The target is an HTH cro/C1-type domain-containing protein.

Target sequence: MKLNIEKAKSLRKKRGYSQAYVGDYLGYSTKSAYSQLESGKRQPSIYRLGLLSKLYDVTVDELVEG

Starting nanobody, numbered sequentially along the chain: QLQLVESGGGLVQPGGSLRLSCEASGSTFDDYDFAWYRQAPGKQRELVAWITDGGRTGYADSVKGRFTISRDNAKNTVYLQMNSLRPEDTAIYYCAADYEDPEPANYHWGKGTPVTVSS

Computed backbone of the complex, before any changes:
């Protein structure tokens, strides 16, 4: 299972969030960390996945594929 | 292969306490991040608490000050101490684990342990 990057992009854009804002919410220290999630170069840990589901108000299952 | 087995759930009165355990089998326990999730009937599974491989912890707002997550790397076990329990804490509690940045990610989930808070 891995992050559904198209779903994640859609949810972020629907909310009007920048990648920097979401990365900060997830506790990443680098500005590019969230963009690596959306490009598929990085997978979120289990707890960051839970934080993302809370931020976007969706289930963890909606955020993953595979 | 990481396998996770939760225990410690049960029926408890409001205001009571329970301690959940998540025992992991695997040679790399120390390298994993762990989280507790819960799912009440008819509701979405929600993040409750987490602990990183370095021991940093975090909590959902709804449980802060009442729940404490900890890990004992010598026993390959993660704990969730739940105090001042409320009826809204009633759920199946799941232990989950992974590495940050595995390729591809493989999130590991336990089977869950039920907790009922009822007078």
């Amino acid at each position: 299972m891995k992050l559904n990057i198209e779903k994640a992009k859609s949810l972020r854009k629907k909310r009007g969030y920048s990648q920097a804002y979401v990365g900060d919410y997830l506790g990443y220290s680098t500005k590019s960390a969230y963009s690596q999630l959306e490009s598929g170069k990085r997978q979120p840990s289990i707890y960051r996945l839970g934080l993302l589901s809370k931020l976007y108000d969706v289930t963890v299952d909606e955020l993953v594929e595979g | 292969q990481l396998q996770l087995v939760e225990s410690g759930g049960g029926l408890v009165q409001p205001g009571g306490s329970l301690r959940l355990s998540c025992e992991a089998s695997g040679s790399t326990f120390d390298d994993y991040d762990f989280a507790w999730y819960r799912q009440a009937p008819g509701k979405q599974r929600e993040l409750v608490a987490w602990i990183t491989d370095g021991g940093r912890t975090g909590y959902a707002d709804s449980v802060k000050g009442r729940f404490t997550i900890s890990r004992d790397n010598a026993k390959n076990t993660v704990y969730l101490q739940m105090n001042s329990l409320r009826p809204e804490d009633t759920a199946i509690y799941y232990c989950a684990a992974d590495y940050e940045d595995p390729e591809p990610a493989n999130y590991h989930w336990g089977k869950g342990t039920p907790v009922t808070v009822s007078s």

Every structure and every effect on binding described here is predicted by computation, not measured.

## Round 1: D101Y

What happens when D101Y puts an aromatic ring in the binder's CDR3 loop? The variant is predicted to bind worse. D101 makes a backbone-to-backbone hydrogen bond with target Q43, and with tyrosine the model finds no reliable binding arrangement. Tyrosine has the same backbone groups, so the cause may be its bulk or the lost charge.

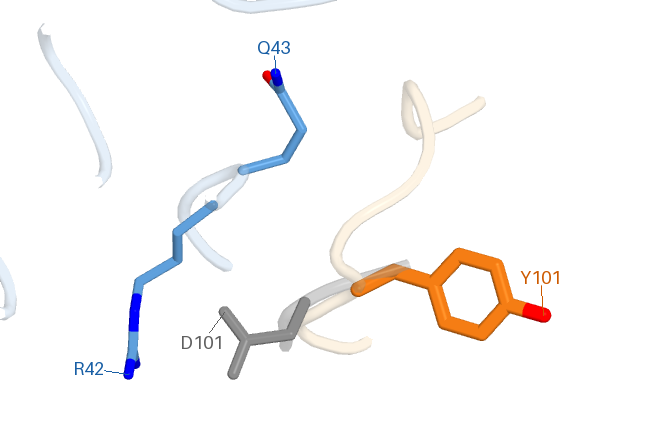
D101Y beside target R42 and Q43, with the old side chain in gray, the new one in orange and the target's residues in blue. These views use one predicted model apiece and draw its polar contacts as dashes; some don't hold up in repeat predictions, and the text doesn't count them.

## Round 2: D98Q

Can CDR3 trade an acid for a longer, neutral amide through D98Q? This edit is predicted to destabilize the complex. D98 only grazes target P44, S45 and I46, and the variant cannot be placed with confidence. Such faint contacts leave the loss unexplained.

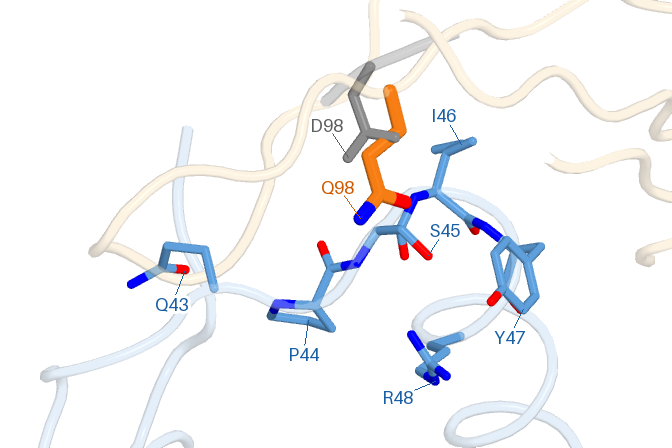
D98Q laid onto the earlier pose, with target Q43, P44, S45, I46, Y47 and R48.

## Round 3: A97I

How does a larger hydrophobic side chain, A97I, fare at the base of CDR3? It comes out far behind in the prediction. A97 has only marginal contact with target I46, and the variant has no dependable pose. A branched side chain may crowd the base of the loop.

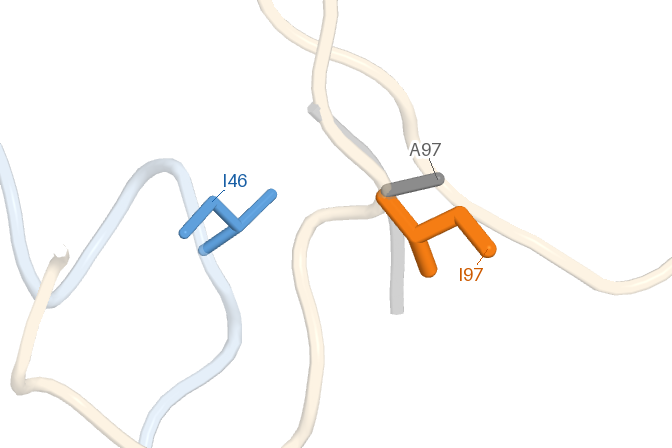
A97I superimposed on the earlier pose, next to target I46.

## Round 4: P102A

What does removing a CDR3 proline with P102A do? The modelled interface improves, and this variant becomes the current lead. P102 brushes target Q43, while the alanine holds no steady contact here, so the contacts don't account for the gain. Proline restricts the backbone, and releasing it may let the loop settle more comfortably.

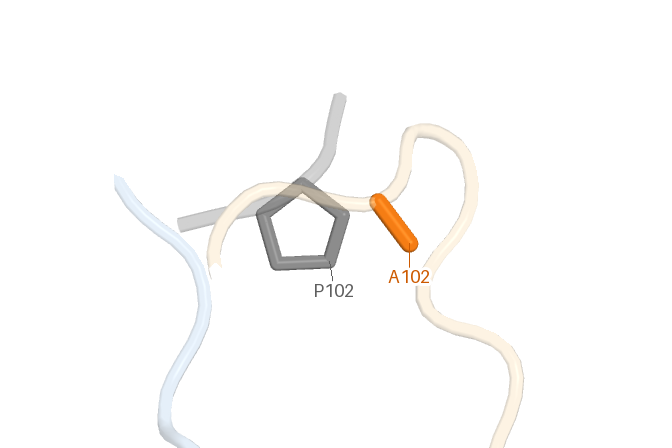
P102A, with no target residue near enough to be drawn.

## Round 5: E100Y

And if E100Y exchanges a nearby CDR3 acid for a ring? By the model, the variant is far less likely to bind. E100 forms salt bridges with target R42 and R48 in the starting design, though in the current lead it only skims R42. Tyrosine yields no trustworthy pose, perhaps because negative charge near these arginines matters even without close contact.

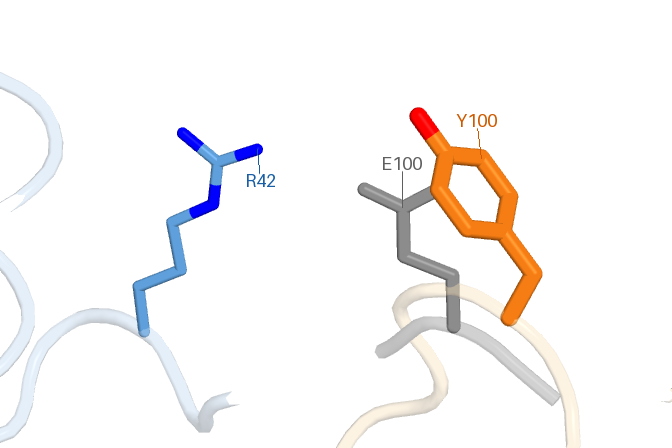
E100Y alongside target R42.

## Round 6: P104A

Does replacing the other CDR3 proline, P104A, make a difference? The prediction is essentially unchanged, and the edit is not kept. A glancing contact with target M1 gives way to an equally light one with target Q43. Elsewhere, binder Y37 comes to rest against target V60, with no evident net benefit.

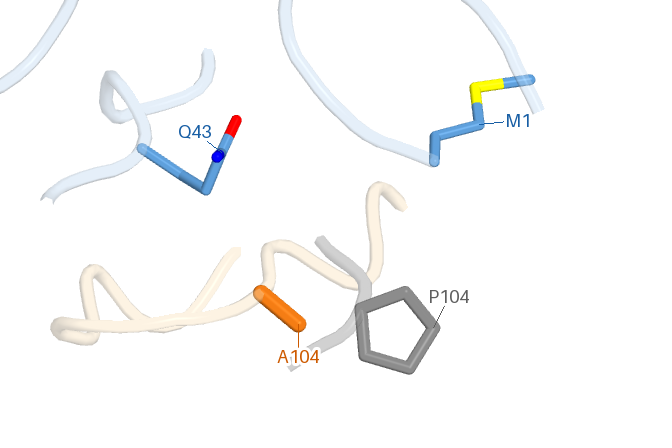
P104A with target M1 and Q43.

## Round 7: D98E/Y107S

What comes of lengthening one CDR3 side chain and shrinking another in D98E/Y107S? The pair is predicted to destabilize the complex severely. In the current lead, D98 lies against target S45 and I46 and hydrogen-bonds to the I46 backbone. Binder Y107 covers target M1, I46 and L49 and bonds to the backbone of target P44.

The variant has no reliable pose. Serine cannot cover that hydrophobic surface as a ring does, and glutamate may overshoot the backbone bond, but the two effects cannot be separated.

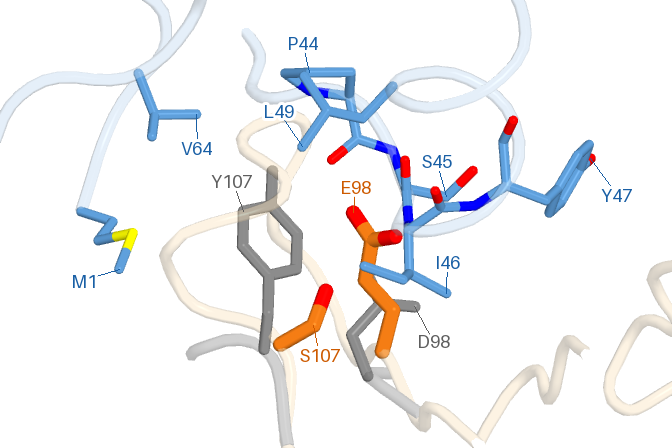
D98E/Y107S laid onto the earlier pose, with target M1, P44, S45, I46, Y47, L49 and V64.

## Round 8: T52P/A105H

How does the binder respond to T52P/A105H, in CDR2 and CDR3 respectively? It is predicted to bind worse. Proline keeps the contact T52 has with target Y47. A105 nestles against target M1 and Q43 and shares a backbone hydrogen bond with M1, whereas histidine merely grazes M1.

Gains elsewhere, including a hydrogen bond from binder D33 to target S45, do not compensate. The lost contacts suggest histidine fits poorly, although the proline may also contribute.

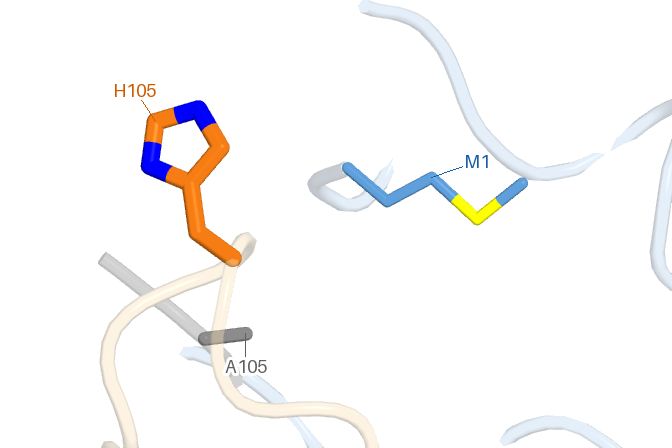
A105H near target M1, with the old binder laid onto the new pose.

## Round 9: D98S/P104Y

What about a small hydroxyl side chain and an aromatic one in CDR3, D98S/P104Y? This pair is predicted to stabilize the complex, and both edits enter the current lead. Serine preserves the hydrogen bond to the backbone of target I46 and still sits against that residue. Y104 only brushes target Q43, much as proline brushes target M1.

Binder D101 now meets target Y28, hydrogen-bonding to it and to the backbone of target S45, while binder A105 loses its backbone bond to target M1. The loop seems to reseat itself, though neither edit can take the credit alone.

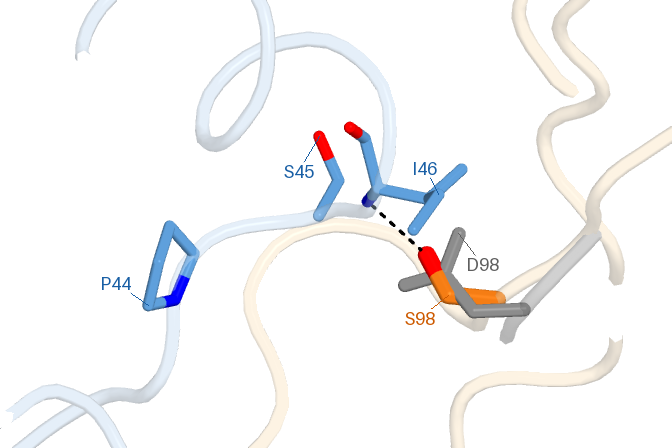
D98S with target P44, S45 and I46.

## Round 10: A96I/A105N

What if two CDR3 alanines grow, as in A96I/A105N? The modelled interface deteriorates sharply. Isoleucine retains the contact with target I46, and asparagine stays against target Q43 while adding a hydrogen bond to the backbone of target P44.

However, binder framework residue Y37 loses its bonds to the backbone of target I46 and G50, binder D33 leaves target Y47, and binder K64 approaches the like-charged target K54. Added bulk at either edited site may lever the binder out of its close fit.

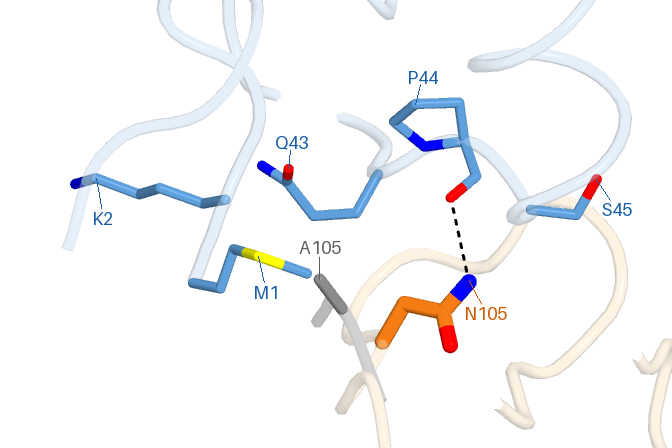
A105N among target M1, K2, Q43, P44 and S45.

## Round 11: Y104D

How does Y104D, an acid in place of the new CDR3 tyrosine, compare? It comes out ahead in the prediction and is carried forward. Tyrosine only skims target Q43, aspartate has no lasting target contact, and binder A105 also eases away from Q43. The contacts don't explain the gain, but aspartate may suit an exposed loop position near a positively charged stretch of the target.

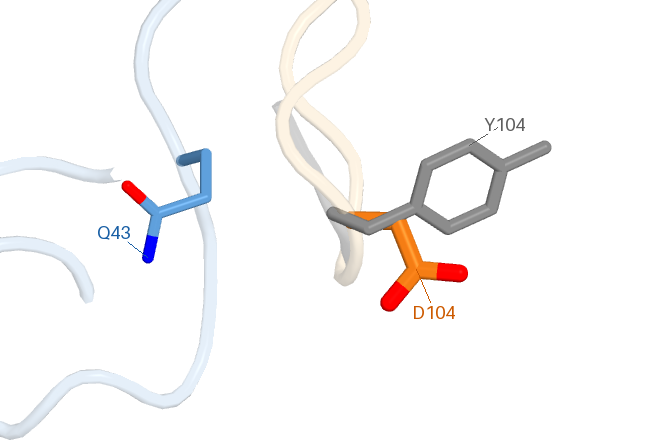
Y104D near target Q43.

## Round 12: S98D/A105G

What follows when S98D/A105G restores an aspartate and introduces a glycine in CDR3? The variant is predicted to bind much worse. Like serine, aspartate lies against target S45 and I46 and bonds to the I46 backbone. Alanine lightly touches target Q43, and glycine lightly touches target M1 and Q43.

These similar contacts offer no explanation. Glycine may loosen the loop, or a charge at position 98 may be costly to bury.

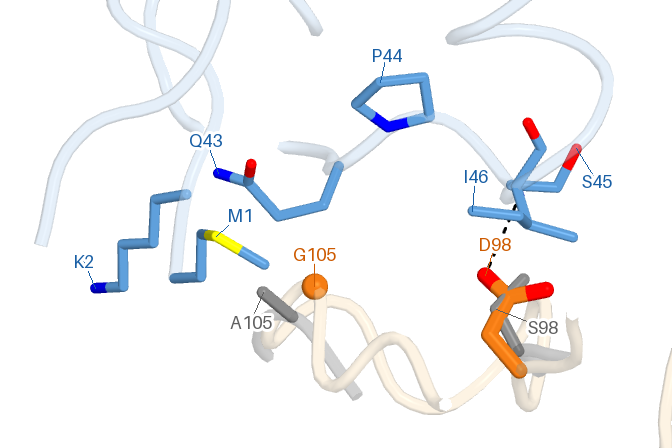
S98D/A105G with target M1, K2, Q43, P44, S45 and I46.

## Round 13: Y107V

Can a compact hydrophobic residue stand in for a CDR3 ring, as in Y107V? The model makes this variant far less likely to bind. Valine keeps tyrosine's contact with target I46 but gives up target M1, L49 and the hydrogen bond to the P44 backbone. Binder D101 also loses its bond to target Y28, which binder E100 takes up. Hydrophobic character alone seems insufficient without tyrosine's reach and hydroxyl.

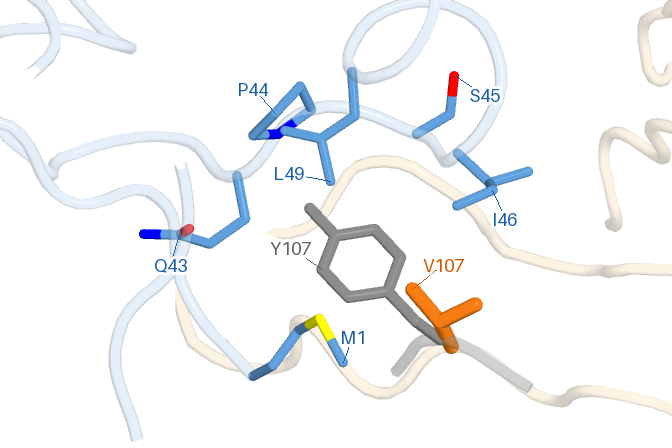
Y107V with target M1, Q43, P44, S45, I46 and L49.

## Round 14: A96N

What does a polar amide, A96N, do at the start of CDR3? It falls behind the current lead in the prediction. Alanine rests on target I46, whereas asparagine hydrogen-bonds to target Y47 in a shifted pose. Binder D33 gains a salt bridge with target R48, but binder Y37 loses its bonds to the backbone of target I46 and G50.

Those bonds also vanish in the variant containing A96I, which suggests that position 96 has room only for a small side chain.

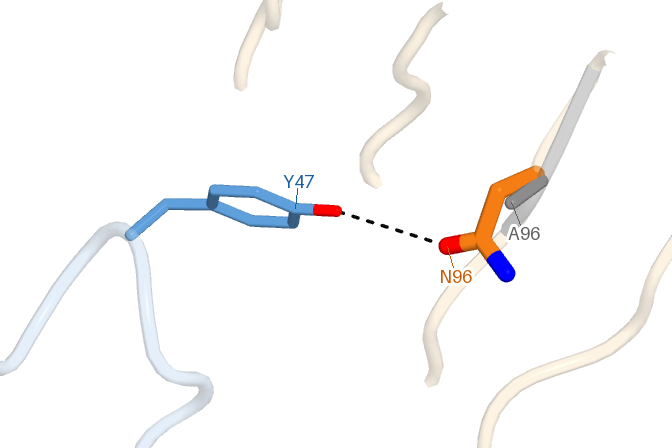
A96N beside target Y47, with the old binder laid onto the new pose.

## Round 15: Y107W

How does a larger ring in CDR3, Y107W, perform? The modelled interface deteriorates. Tryptophan keeps the contacts with target M1, I46 and L49 and the bond to the P44 backbone, and it also presses against target K2, P44 and V64.

More contact does not guarantee a better fit, and the larger ring may be harder to accommodate. The predicted penalty is smaller than with valine, consistent with a site that prefers an aromatic hydrogen-bond donor.

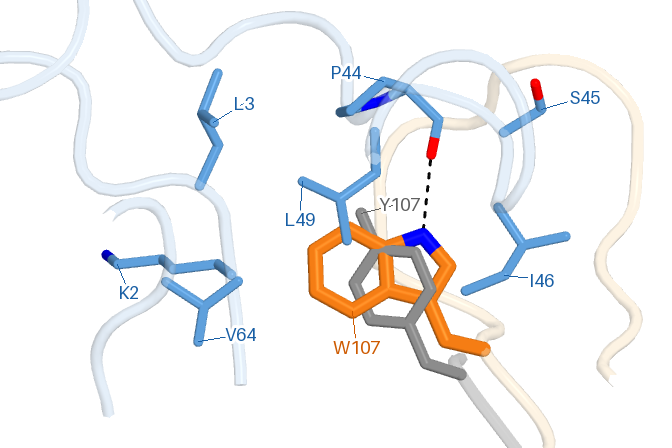
Y107W among target K2, L3, P44, S45, I46, L49 and V64.

## Round 16: A35M/D101E

What results from longer side chains in CDR1 and CDR3, A35M/D101E? Together they are predicted to destabilize the complex greatly. In the current lead, D101 sits against target Y28 and P44, hydrogen-bonds to Y28, has backbone-mediated bonds with target R42 and S45, and forms a salt bridge with target R48. Glutamate makes only a backbone bond with target Q43.

Binder A35 grazes target I46 and Y47, while methionine leans on Y47. The pose shifts, and binder Y37 loses its bonds to the target backbone. Glutamate may be too long for aspartate's network, or methionine may push the binder aside.

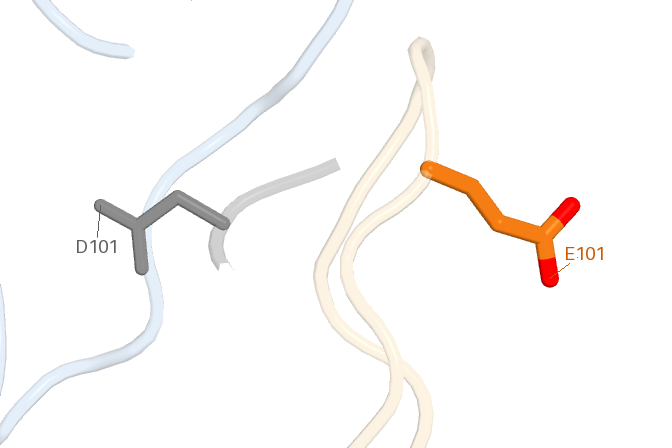
D101E with the old binder laid onto the new pose and no target residue near enough to be drawn.

## What this target wants

The best design overall is the round 11 variant, which carries D98S/P102A/P104D and is predicted to bind far better than the start.

Final sequence: QLQLVESGGGLVQPGGSLRLSCEASGSTFDDYDFAWYRQAPGKQRELVAWITDGGRTGYADSVKGRFTISRDNAKNTVYLQMNSLRPEDTAIYYCAASYEDAEDANYHWGKGTPVTVSS

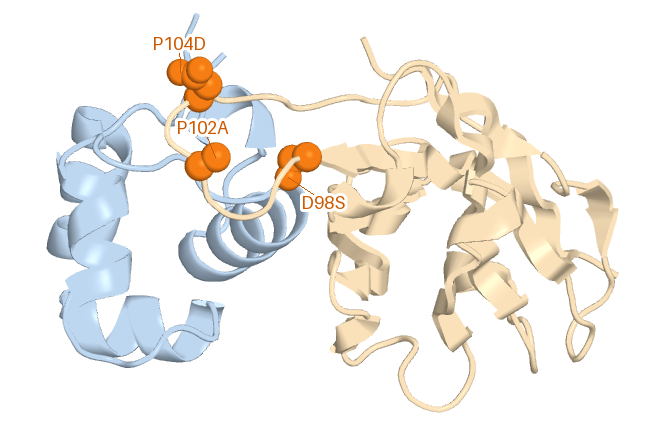
The whole final complex, with the target in pale blue, the binder in pale orange and the side chains that differ from the start as orange spheres.

The predictions favor a binder that fits closely over the target helix running from I46 through L51. Binder L47 and W50 cover target Y47 and L51, while binder D33 and T52 also meet Y47. Binder A96 and W109 lie against target I46, and binder Y37 hydrogen-bonds to the helix backbone. At binder position 107, tyrosine is preferred to valine or tryptophan, apparently because it combines a suitably sized ring with a hydrogen-bond donor.

Along the target loop before that helix, the model favors short polar side chains and acids. Binder S98 bonds to the backbone of target I46, binder E100 and D101 pair with target R48, and D101 also reaches target Y28. Alanine is preferred to proline at binder position 102, where the final model shows a backbone bond to target Q43. Aspartate is favored at binder position 104 despite having no steady contact.

The predictions argue against enlarging binder A96 or A97 and against replacing the acids at 100 and 101 with tyrosine. Keeping alanine at binder positions 35 and 105 also looks prudent, though that evidence comes only from paired edits. New contacts deserve particular caution when they come at the cost of binder Y37's bonds to the target backbone, since every variant seen to make that trade is predicted to bind worse.